# Shaping an antibody against ribosome-binding factor A

The target is ribosome-binding factor A: MPNNFRLAKVSSLLKKEITLILQNDLENDLIRDYFVNISKIDLSGDLQHCKIYITSTAKETVRKEIVANLNTAKSFIRNNLGKRIEMRRVPEIIFKEDIVLDKGLSVLKLLDELKNKHQDKNYEDKDANS

The starting antibody Fv: VH: QVQLQESGPGLVKPSETLSLTCTVSGFSLTDYSLHWVRQAPGKGLEWLGVIGRGGRTFYNTPFTSRLTISVDTSKNQFSLKLSSVTAADTAVYYCARYSSEEGLHWGQGTLVTVSS VL: EIVLTQSPDFQSVTPKEKVTITCRASQSVGLSLHWYQQKPDQSPKLLIKHGSVLLSGIPSRFSGSGSGTDFTLTINSLEAEDAATYYCQQSFLPPRTFGQGTKLEIK

The predicted pose of the binder on its target:
Amino acid sequence: MPNNFRLAKVSSLLKKEITLILQNDLENDLIRDYFVNISKIDLSGDLQHCKIYITSTAKETVRKEIVANLNTAKSFIRNNLGKRIEMRRVPEIIFKEDIVLDKGLSVLKLLDELKNKHQDKNYEDKDANS
Amino acid sequence: QVQLQESGPGLVKPSETLSLTCTVSGFSLTDYSLHWVRQAPGKGLEWLGVIGRGGRTFYNTPFTSRLTISVDTSKNQFSLKLSSVTAADTAVYYCARYSSEEGLHWGQGTLVTVSS
Amino acid sequence: EIVLTQSPDFQSVTPKEKVTITCRASQSVGLSLHWYQQKPDQSPKLLIKHGSVLLSGIPSRFSGSGSGTDFTLTINSLEAEDAATYYCQQSFLPPRTFGQGTKLEIK
């Protein structure tokens, strides 16, 4: 039970500080141009390995390049993280696509398009009945 | 329309501080990263530094002890101060705004000569 | 610090010919490499971002390719107005750096 509470606190701290590094310390135009964000962090129980899931406005091929870019910069990001947090050992990090969230956003976008189409139909029906 | 205009003295004496101002219009200073770049006569482009949207600065390594970039939102200006100049600091100085549509959008540049 | 090396430094070119300029980075920059054009007595202008994305208003004769360490700017049919100095620039990690430039002149 104490490990799960500590894991959650450390995960939240890592998500916060890595977000700040991506936004403020990593002068990378892909991050800015495609609005890259961290959707979740998966930190191992021993606090040694951290998977960082990202989302963006980019299409699939560019999303893969963004992830590759971030992983090439891992050492820079990890070094900055070490300057920001008081941990005995900064975890190894790896960036991944959040594929589940991206698929969910696509479905919501389709549903919103269908909602707008139904709104247009209801307006036309009202005019015809008048 | 986005516009950036550099201003400051064209001549600075060695060991003194070079001070330039970039006056902007057509955008809000706090919404963009703001850059300084220079170009020595007949030479290539050299990135000096940036002030990000949150006010955080990053300076090119040779300039970390001499360079200050700051913003004055009330005047629609951001500025560069470069201390302890030498003849090697003679260059055209450009201010620029970063956006996803244009990348760096540059001012027209201003020549600063460092000479006795 | 990431060093960008362009090739060639200078090229004199006949109109309508294809021009290729290369940029090699000292370490991988992924897609975070951009191409600027600077005409005499003018400020630089962005042509291509992220290796291959052509900016709005730039003629389609310009194209870019590559990722990682090796990048190419191509002008498929050179026009007289393309006489300029071309710079690659990386935005992968601070400090941002430029290549030394490639000057194109018309024969």
């Amino acid at each position: 039970m104490p490990n799960n509470f500590r894991l959650a606190k450390v995960s939240s701290l890592l998500k916060k500080e890595i977000t700040l590094i991506l936004q403020n310390d990593l002068e990378n135009d892909l991050i800015r141009d495609y609005f890259v964000n961290i959707s979740k962090i998966d930190l191992s129980g021993d606090l040694q390995h951290c998977k960082i899931y990202i989302t963006s406005t980019a299409k699939e091929t560019v999303r893969k390049e963004i992830v590759a870019n971030l992983n090439t910069a891992k050492s820079f990001i990890r070094n900055n993280l070490g300057k920001r947090i008081e941990m005995r050992r900064v975890p190894e990090i790896i960036f991944k696509e959040d594929i589940v969230l991206d698929k969910g956003l696509s479905v919501l976008k389709l549903l919103d398009e269908l909602k707008n189409k139904h709104q247009d139909k209801n307006y036309e029906d009202k005019d015809a009945n008048s | 329309q986005v516009q950036l205009q550099e201003s400051g003295p064209g001549l600075v004496k060695p060991s003194e501080t070079l001070s330039l101002t970039c006056t902007v219009s057509g955008f809000s200073l706090t919404d963009y990263s703001l850059h300084w770049v220079r170009q020595a006569p007949g030479k290539g482009l050299e990135w000096l530094g940036v002030i990000g949207r949150g006010g955080r600065t990053f300076y090119n390594t040779p300039f970390t002890s001499r360079l200050t970039i700051s913003v004055d939102t009330s005047k629609n200006q951001f500025s560069l101060k470069l201390s302890s100049v030498t003849a090697a600091d003679t260059a055209v100085y450009y201010c620029a705004r970063y956006s996803s549509e244009e990348g760096l959008h540059w001012g027209q540049g201003t020549l600063v000569t460092v000479s006795s | 610090e990431i060093v960008l090396t362009q090739s060639p430094d200078f090229q004199s070119v006949t109109p309508k010919e294809k021009v290729t300029i290369t940029c090699r980075a000292s370490q991988s920059v992924g897609l975070s490499l951009h191409w600027y054009q600077q005409k005499p007595d003018q400020s630089p202008k962005l042509l291509i971002k992220h290796g291959s994305v052509l900016l709005s208003g730039i003629p389609s004769r310009f194209s870019g390719s590559g990722s990682g360490t090796d990048f190419t700017l191509t002008i498929n049919s050179l026009e007289a107005e393309d006489a300029a100095t071309y710079y690659c620039q990386q935005s992968f990690l601070p400090p941002r750096t430029f290549g030394q430039g490639t000057k194109l002149e018309i024969k």

Nothing here is measured in an assay; all structures and effects on binding are a model's predictions.

## Step 1

The substitutions are H:F58T, L:S91K and L:L93Y (H: and L: mark the binder's sequentially numbered heavy and light chains; target residues have no prefix). H:F58 rests against E27, L:S91 hydrogen-bonds to D29, and L:L93 touches F76. If you order this variant, should you expect better or worse binding than from the starting design, our running best?

Far worse, the model predicts. It finds no reliable pose, so contacts cannot explain the drop.

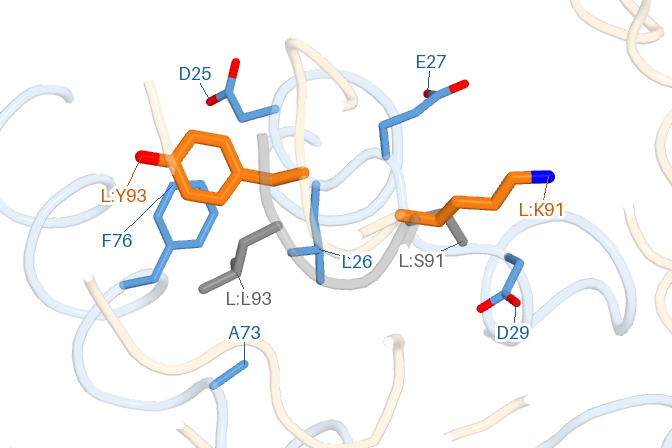
L:L93Y and L:S91K near E27, D29 and F76, with old side chains gray, new ones orange and target residues blue. Each close-up shows one of several predicted models, with close polar atoms joined by dashes; the description keeps to bonds found in a majority of the models.

## Step 2

L:L31 lies against E65, and L:S91 bonds to D29. Could L:L31Y and L:S91Q cost the binder some grip?

Yes, the predicted grip loosens. The pose is uncertain, though the larger side chains may crowd the interface.

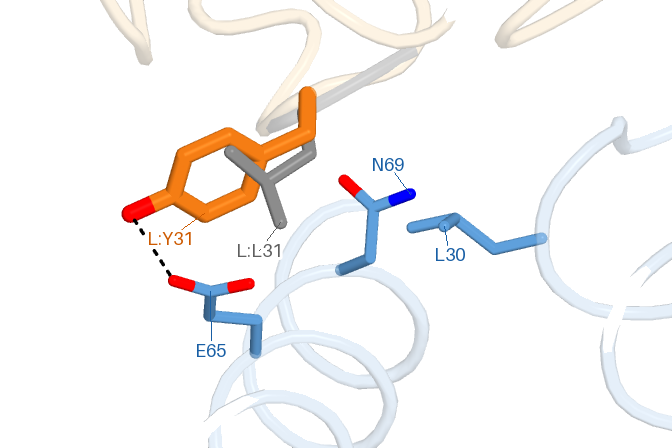
L:L31Y with L30, E65 and N69.

## Step 3

H:V50H and H:F58N replace residues touching E27, H:R56H replaces D25's salt-bridge partner, and L:P94I changes a proline grazing D25 and E27. Is this variant worse than the running best?

Yes, it is predicted to be worse, with no dependable pose. Losing the arginine's charge may contribute.

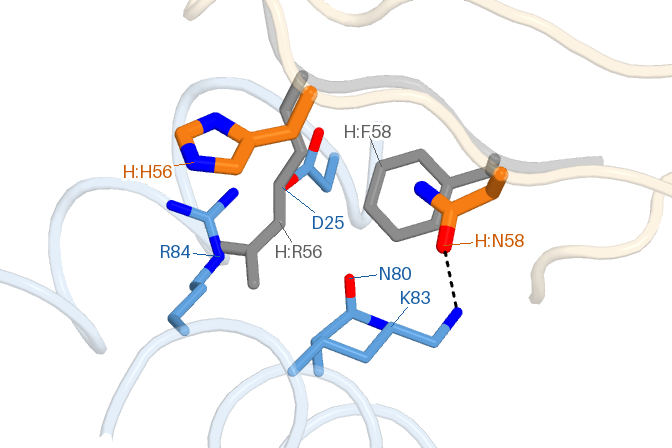
H:R56H and H:F58N with D25, N80 and R84.

## Step 4

H:S33 brushes R32, L:S91 bonds to D29, and L:F92 covers N69 and A73. Would ordering H:S33Q, L:S91H and L:F92S get you a better or worse binder?

Predicted binding improves greatly, making this the running best. H:Q33 hydrogen-bonds to E27, and L:S92 to N69. L:H91 sits against D29, bonds to its backbone and makes a backbone hydrogen bond with N28, while L:R96 gains a bond to E27's backbone. This polar network plausibly suits the target's exposed loop, but no substitution earns the credit alone.

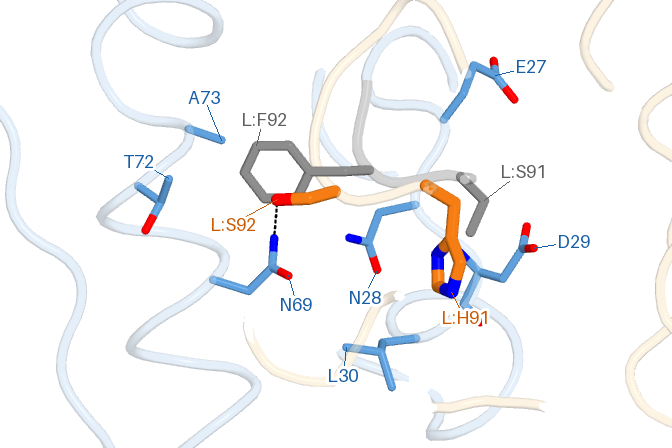
L:F92S and L:S91H with N28, D29, N69 and A73.

## Step 5

H:Q33 bonds to E27, while H:E101 has no lasting partner. Could H:Q33S and H:E101R weaken the hold?

No, the modelled hold is about the same, and the running best stays. Serine also bonds to E27, suggesting glutamine is dispensable. H:R101 meets E124 and other contacts form along the target's tail, while H:S100 leaves D33, for no net gain.

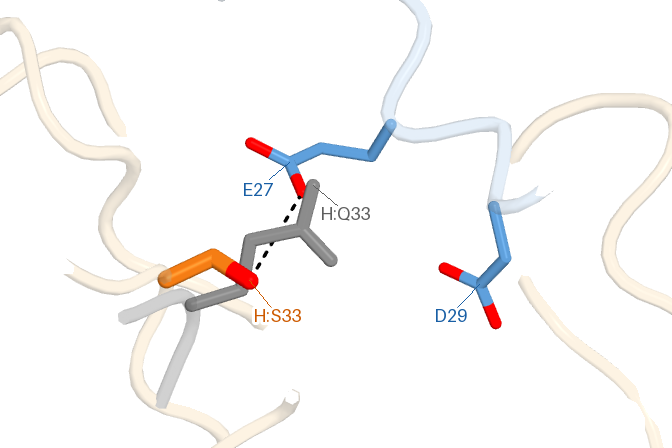
H:Q33S with E27 and D29.

## Step 6

Now H:E101R joins L:S32N and L:P94L. H:E101 is unengaged, L:S32 hydrogen-bonds to N28 and N69, and L:P94 leans on L26 and F76. Does this variant bind worse?

Yes, far worse in the prediction, with no trustworthy pose. Asparagine may not fit where serine links two parts of the target.

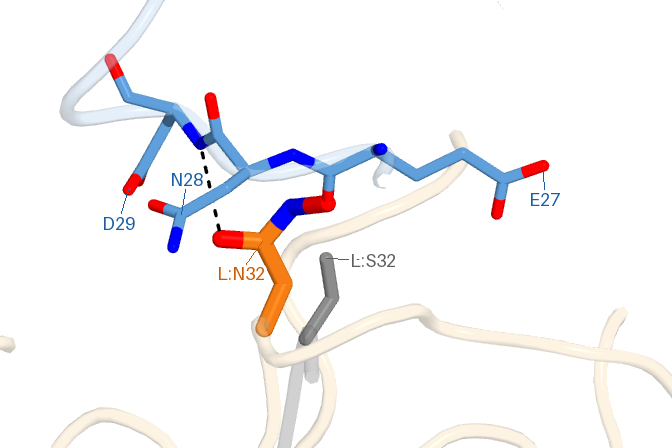
L:S32N with E27, N28 and D29.

## Step 7

H:E101R and L:P94L return with L:G30V and L:L31I. L:G30 only skims E65 and N69, and L:L31 touches V62 and E65. Before ordering, would you bet on better or worse binding?

Computed binding improves, and this becomes the running best. L:V30 nestles against E65, A68 and N69, perhaps filling space glycine leaves empty. L:I31 touches L30 and E65 and, like L:V29, makes a backbone bond to N69. L:L94 meets E27 and F76, while H:R101 has no steady partner. The contrast casts suspicion on L:S32N in step 6.

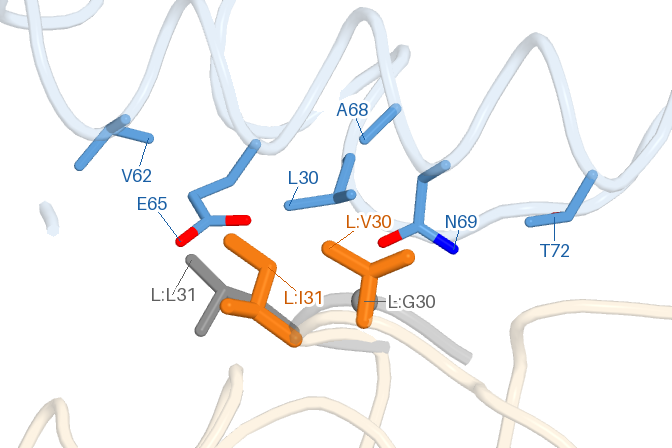
L:L31I and L:G30V with L30, E65, A68 and N69.

## Step 8

H:F58 grazes F76, L:K49 forms a salt bridge with D33, and L:R96 pairs with D29 and bonds to E27's backbone. Could H:F58M, L:K49Q and L:R96H loosen the grip?

Yes, the predicted grip loosens sharply, and no clear pose emerges. Removing positive charges opposite two aspartates is a likely cause.

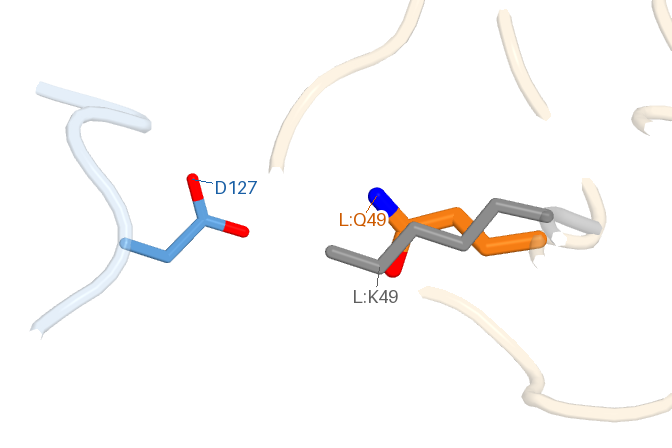
L:K49Q with D127.

## Step 9

H:Q33 now lies against E27, H:S100 touches D33, and L:H91 bonds with N28 and D29. Is a variant with H:Q33S, H:S100P and L:H91A worse?

Yes, it is modelled as far worse. H:S33 bonds to E27 and R32, and H:P100 still touches D33. L:A91 touches D29 without histidine's hydrogen bonds, while L:S32 loses its bond to N28 and L:I31 its bond to N69. That thinner network probably matters.

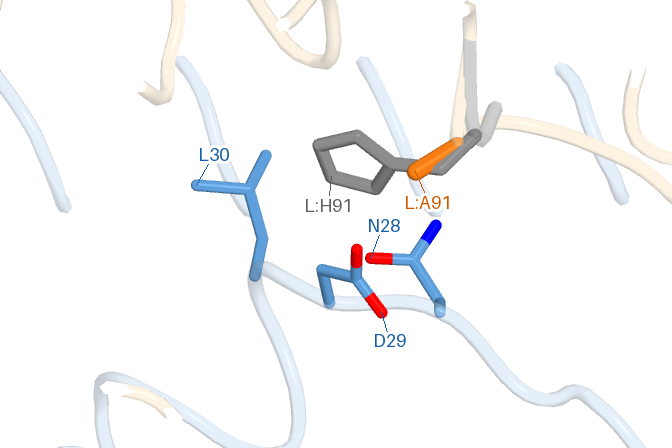
L:H91A with N28, D29 and L30.

## Step 10

H:R53 bonds to Q23's backbone but sits near the similarly charged R32. L:V29's backbone bonds to N69, and L:S32 links N28 and N69. If you order H:R53E, L:V29Q and L:S32M together, does binding rise or fall?

It is predicted to fall steeply, leaving the pose in doubt. One possible reason is that methionine lacks serine's hydroxyl.

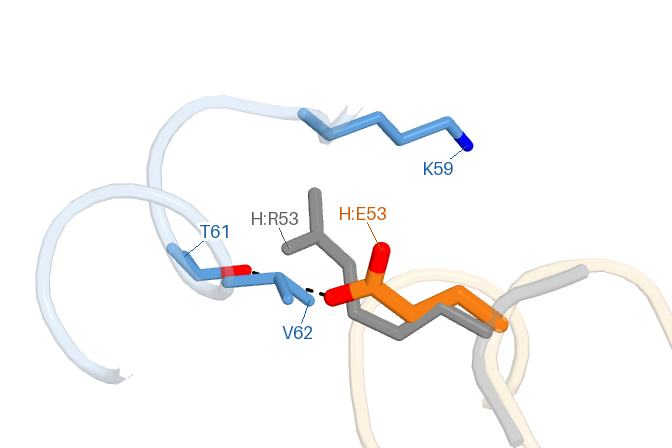
H:R53E with K59, T61 and V62.

## Step 11

H:Q33K changes a contact with E27, H:S99Y an unengaged position, and L:S32P the link to N28 and N69. Might they cost some grip?

Yes, a great deal in the model. With no convincing pose the cause is unclear, though proline cannot donate hydrogen bonds as serine does.

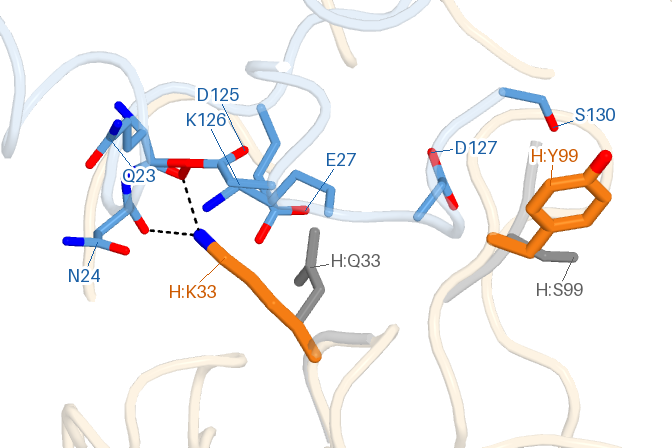
H:Q33K and H:S99Y with Q23, N24, E27 and D127.

## Step 12

Consider H:R53D, H:Y98R, H:R101E and L:H91K. H:R53 bonds to Q23's backbone, H:Y98 touches D29 and R32 and bonds to D33, H:R101 is free, and L:H91 engages N28 and D29. Is this variant worse than the running best?

Yes, computed binding is far worse. H:D53 bonds to N24, H:R98 forms salt bridges with D29 and D33, and L:K91 pairs with D29. However, H:R98 approaches R32, H:E101 approaches D125, and H:R56 loses D25. Repulsion and lost bonds, including histidine's, may outweigh the new pairs.

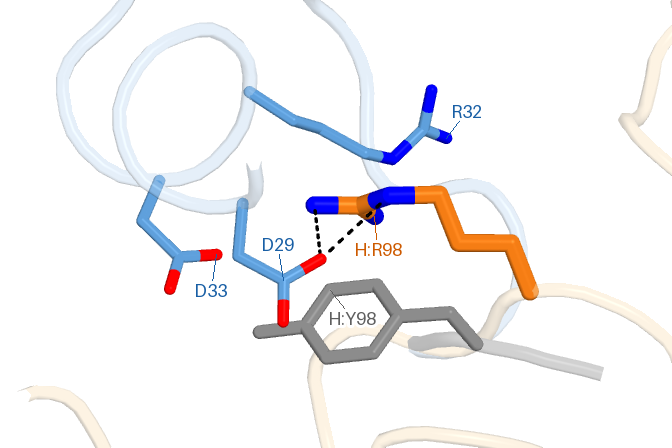
H:Y98R with D29, R32 and D33.

## Step 13

H:Q33 touches E27, and L:S32 bonds to N28 and N69. Would an order for H:Q33S with L:S32N bring better or worse binding?

Much worse binding is predicted, without a settled pose. Since H:Q33S appears tolerated in step 5, L:S32N is the likelier cause.

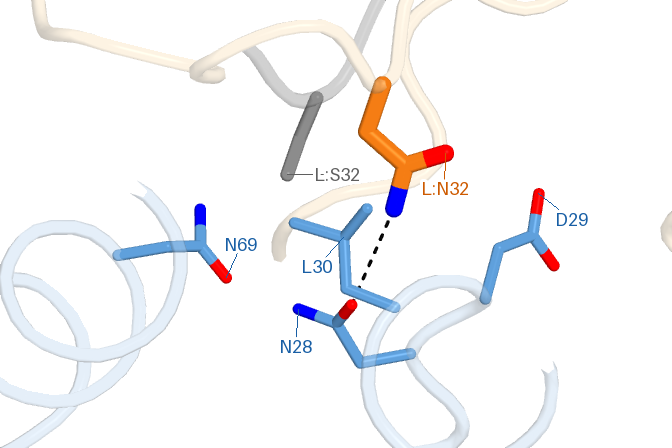
L:S32N with N28, D29 and N69.

## Step 14

H:Y32 rests on R32, while L:I31 touches L30 and E65 and bonds through its backbone to N69. Could H:Y32K and L:I31V weaken the grip?

No, the predicted grip tightens, giving a new running best. H:K32 has no steady contact, and L:V31 keeps the packing but loses the bond. Nearby, H:D31 trades a backbone bond with R32 for a salt bridge, and H:Q33 shifts from E27 to R32. That rearrangement may help, though the contacts do not clearly explain the gain.

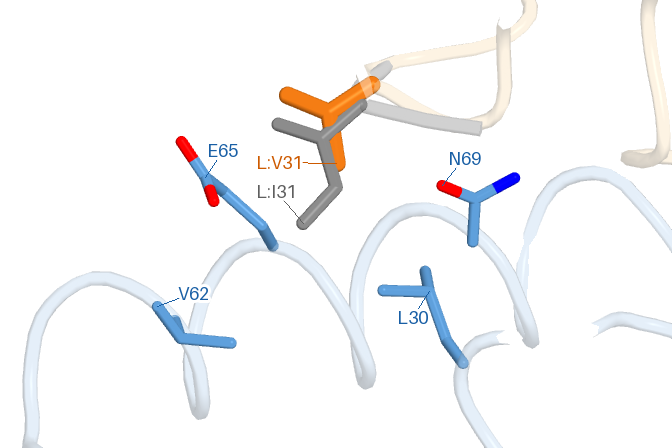
L:I31V with L30, V62, E65 and N69.

## What the target wants

The best design carries steps 4, 7 and 14 and is predicted to bind far better than the start: VH: QVQLQESGPGLVKPSETLSLTCTVSGFSLTDKQLHWVRQAPGKGLEWLGVIGRGGRTFYNTPFTSRLTISVDTSKNQFSLKLSSVTAADTAVYYCARYSSREGLHWGQGTLVTVSS VL: EIVLTQSPDFQSVTPKEKVTITCRASQSVVVSLHWYQQKPDQSPKLLIKHGSVLLSGIPSRFSGSGSGTDFTLTINSLEAEDAATYYCQQHSLLPRTFGQGTKLEIK

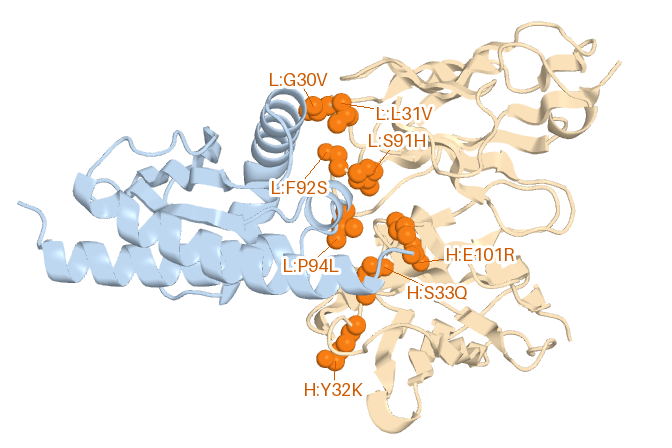
The final complex, with the target pale blue, the binder pale orange and side chains that differ from the start as orange spheres.

The predictions favor positive partners for the target's aspartates: H:R56 for D25, L:R96 for D29 and L:K49 for D33. Hydrogen-bonding rings at L:H34, L:H50, L:H91 and H:Y98 surround D29 and D33, while acidic H:D31 answers R32.

They also favor small hydroxyl side chains at L:32 and L:92 beside N69, compact hydrophobic ones at L:30 and L:31 against the E65 helix, and L:L94 and H:F58 against F76. Because the substitutions come in groups, these preferences are inferences.

The predictions argue against replacing L:S32, exchanging L:H91 for alanine or lysine, or removing the charges at L:49 and L:96 together. Extra salt bridges appear to be a poor trade when they disturb the hydrogen bonds around N28 and D29.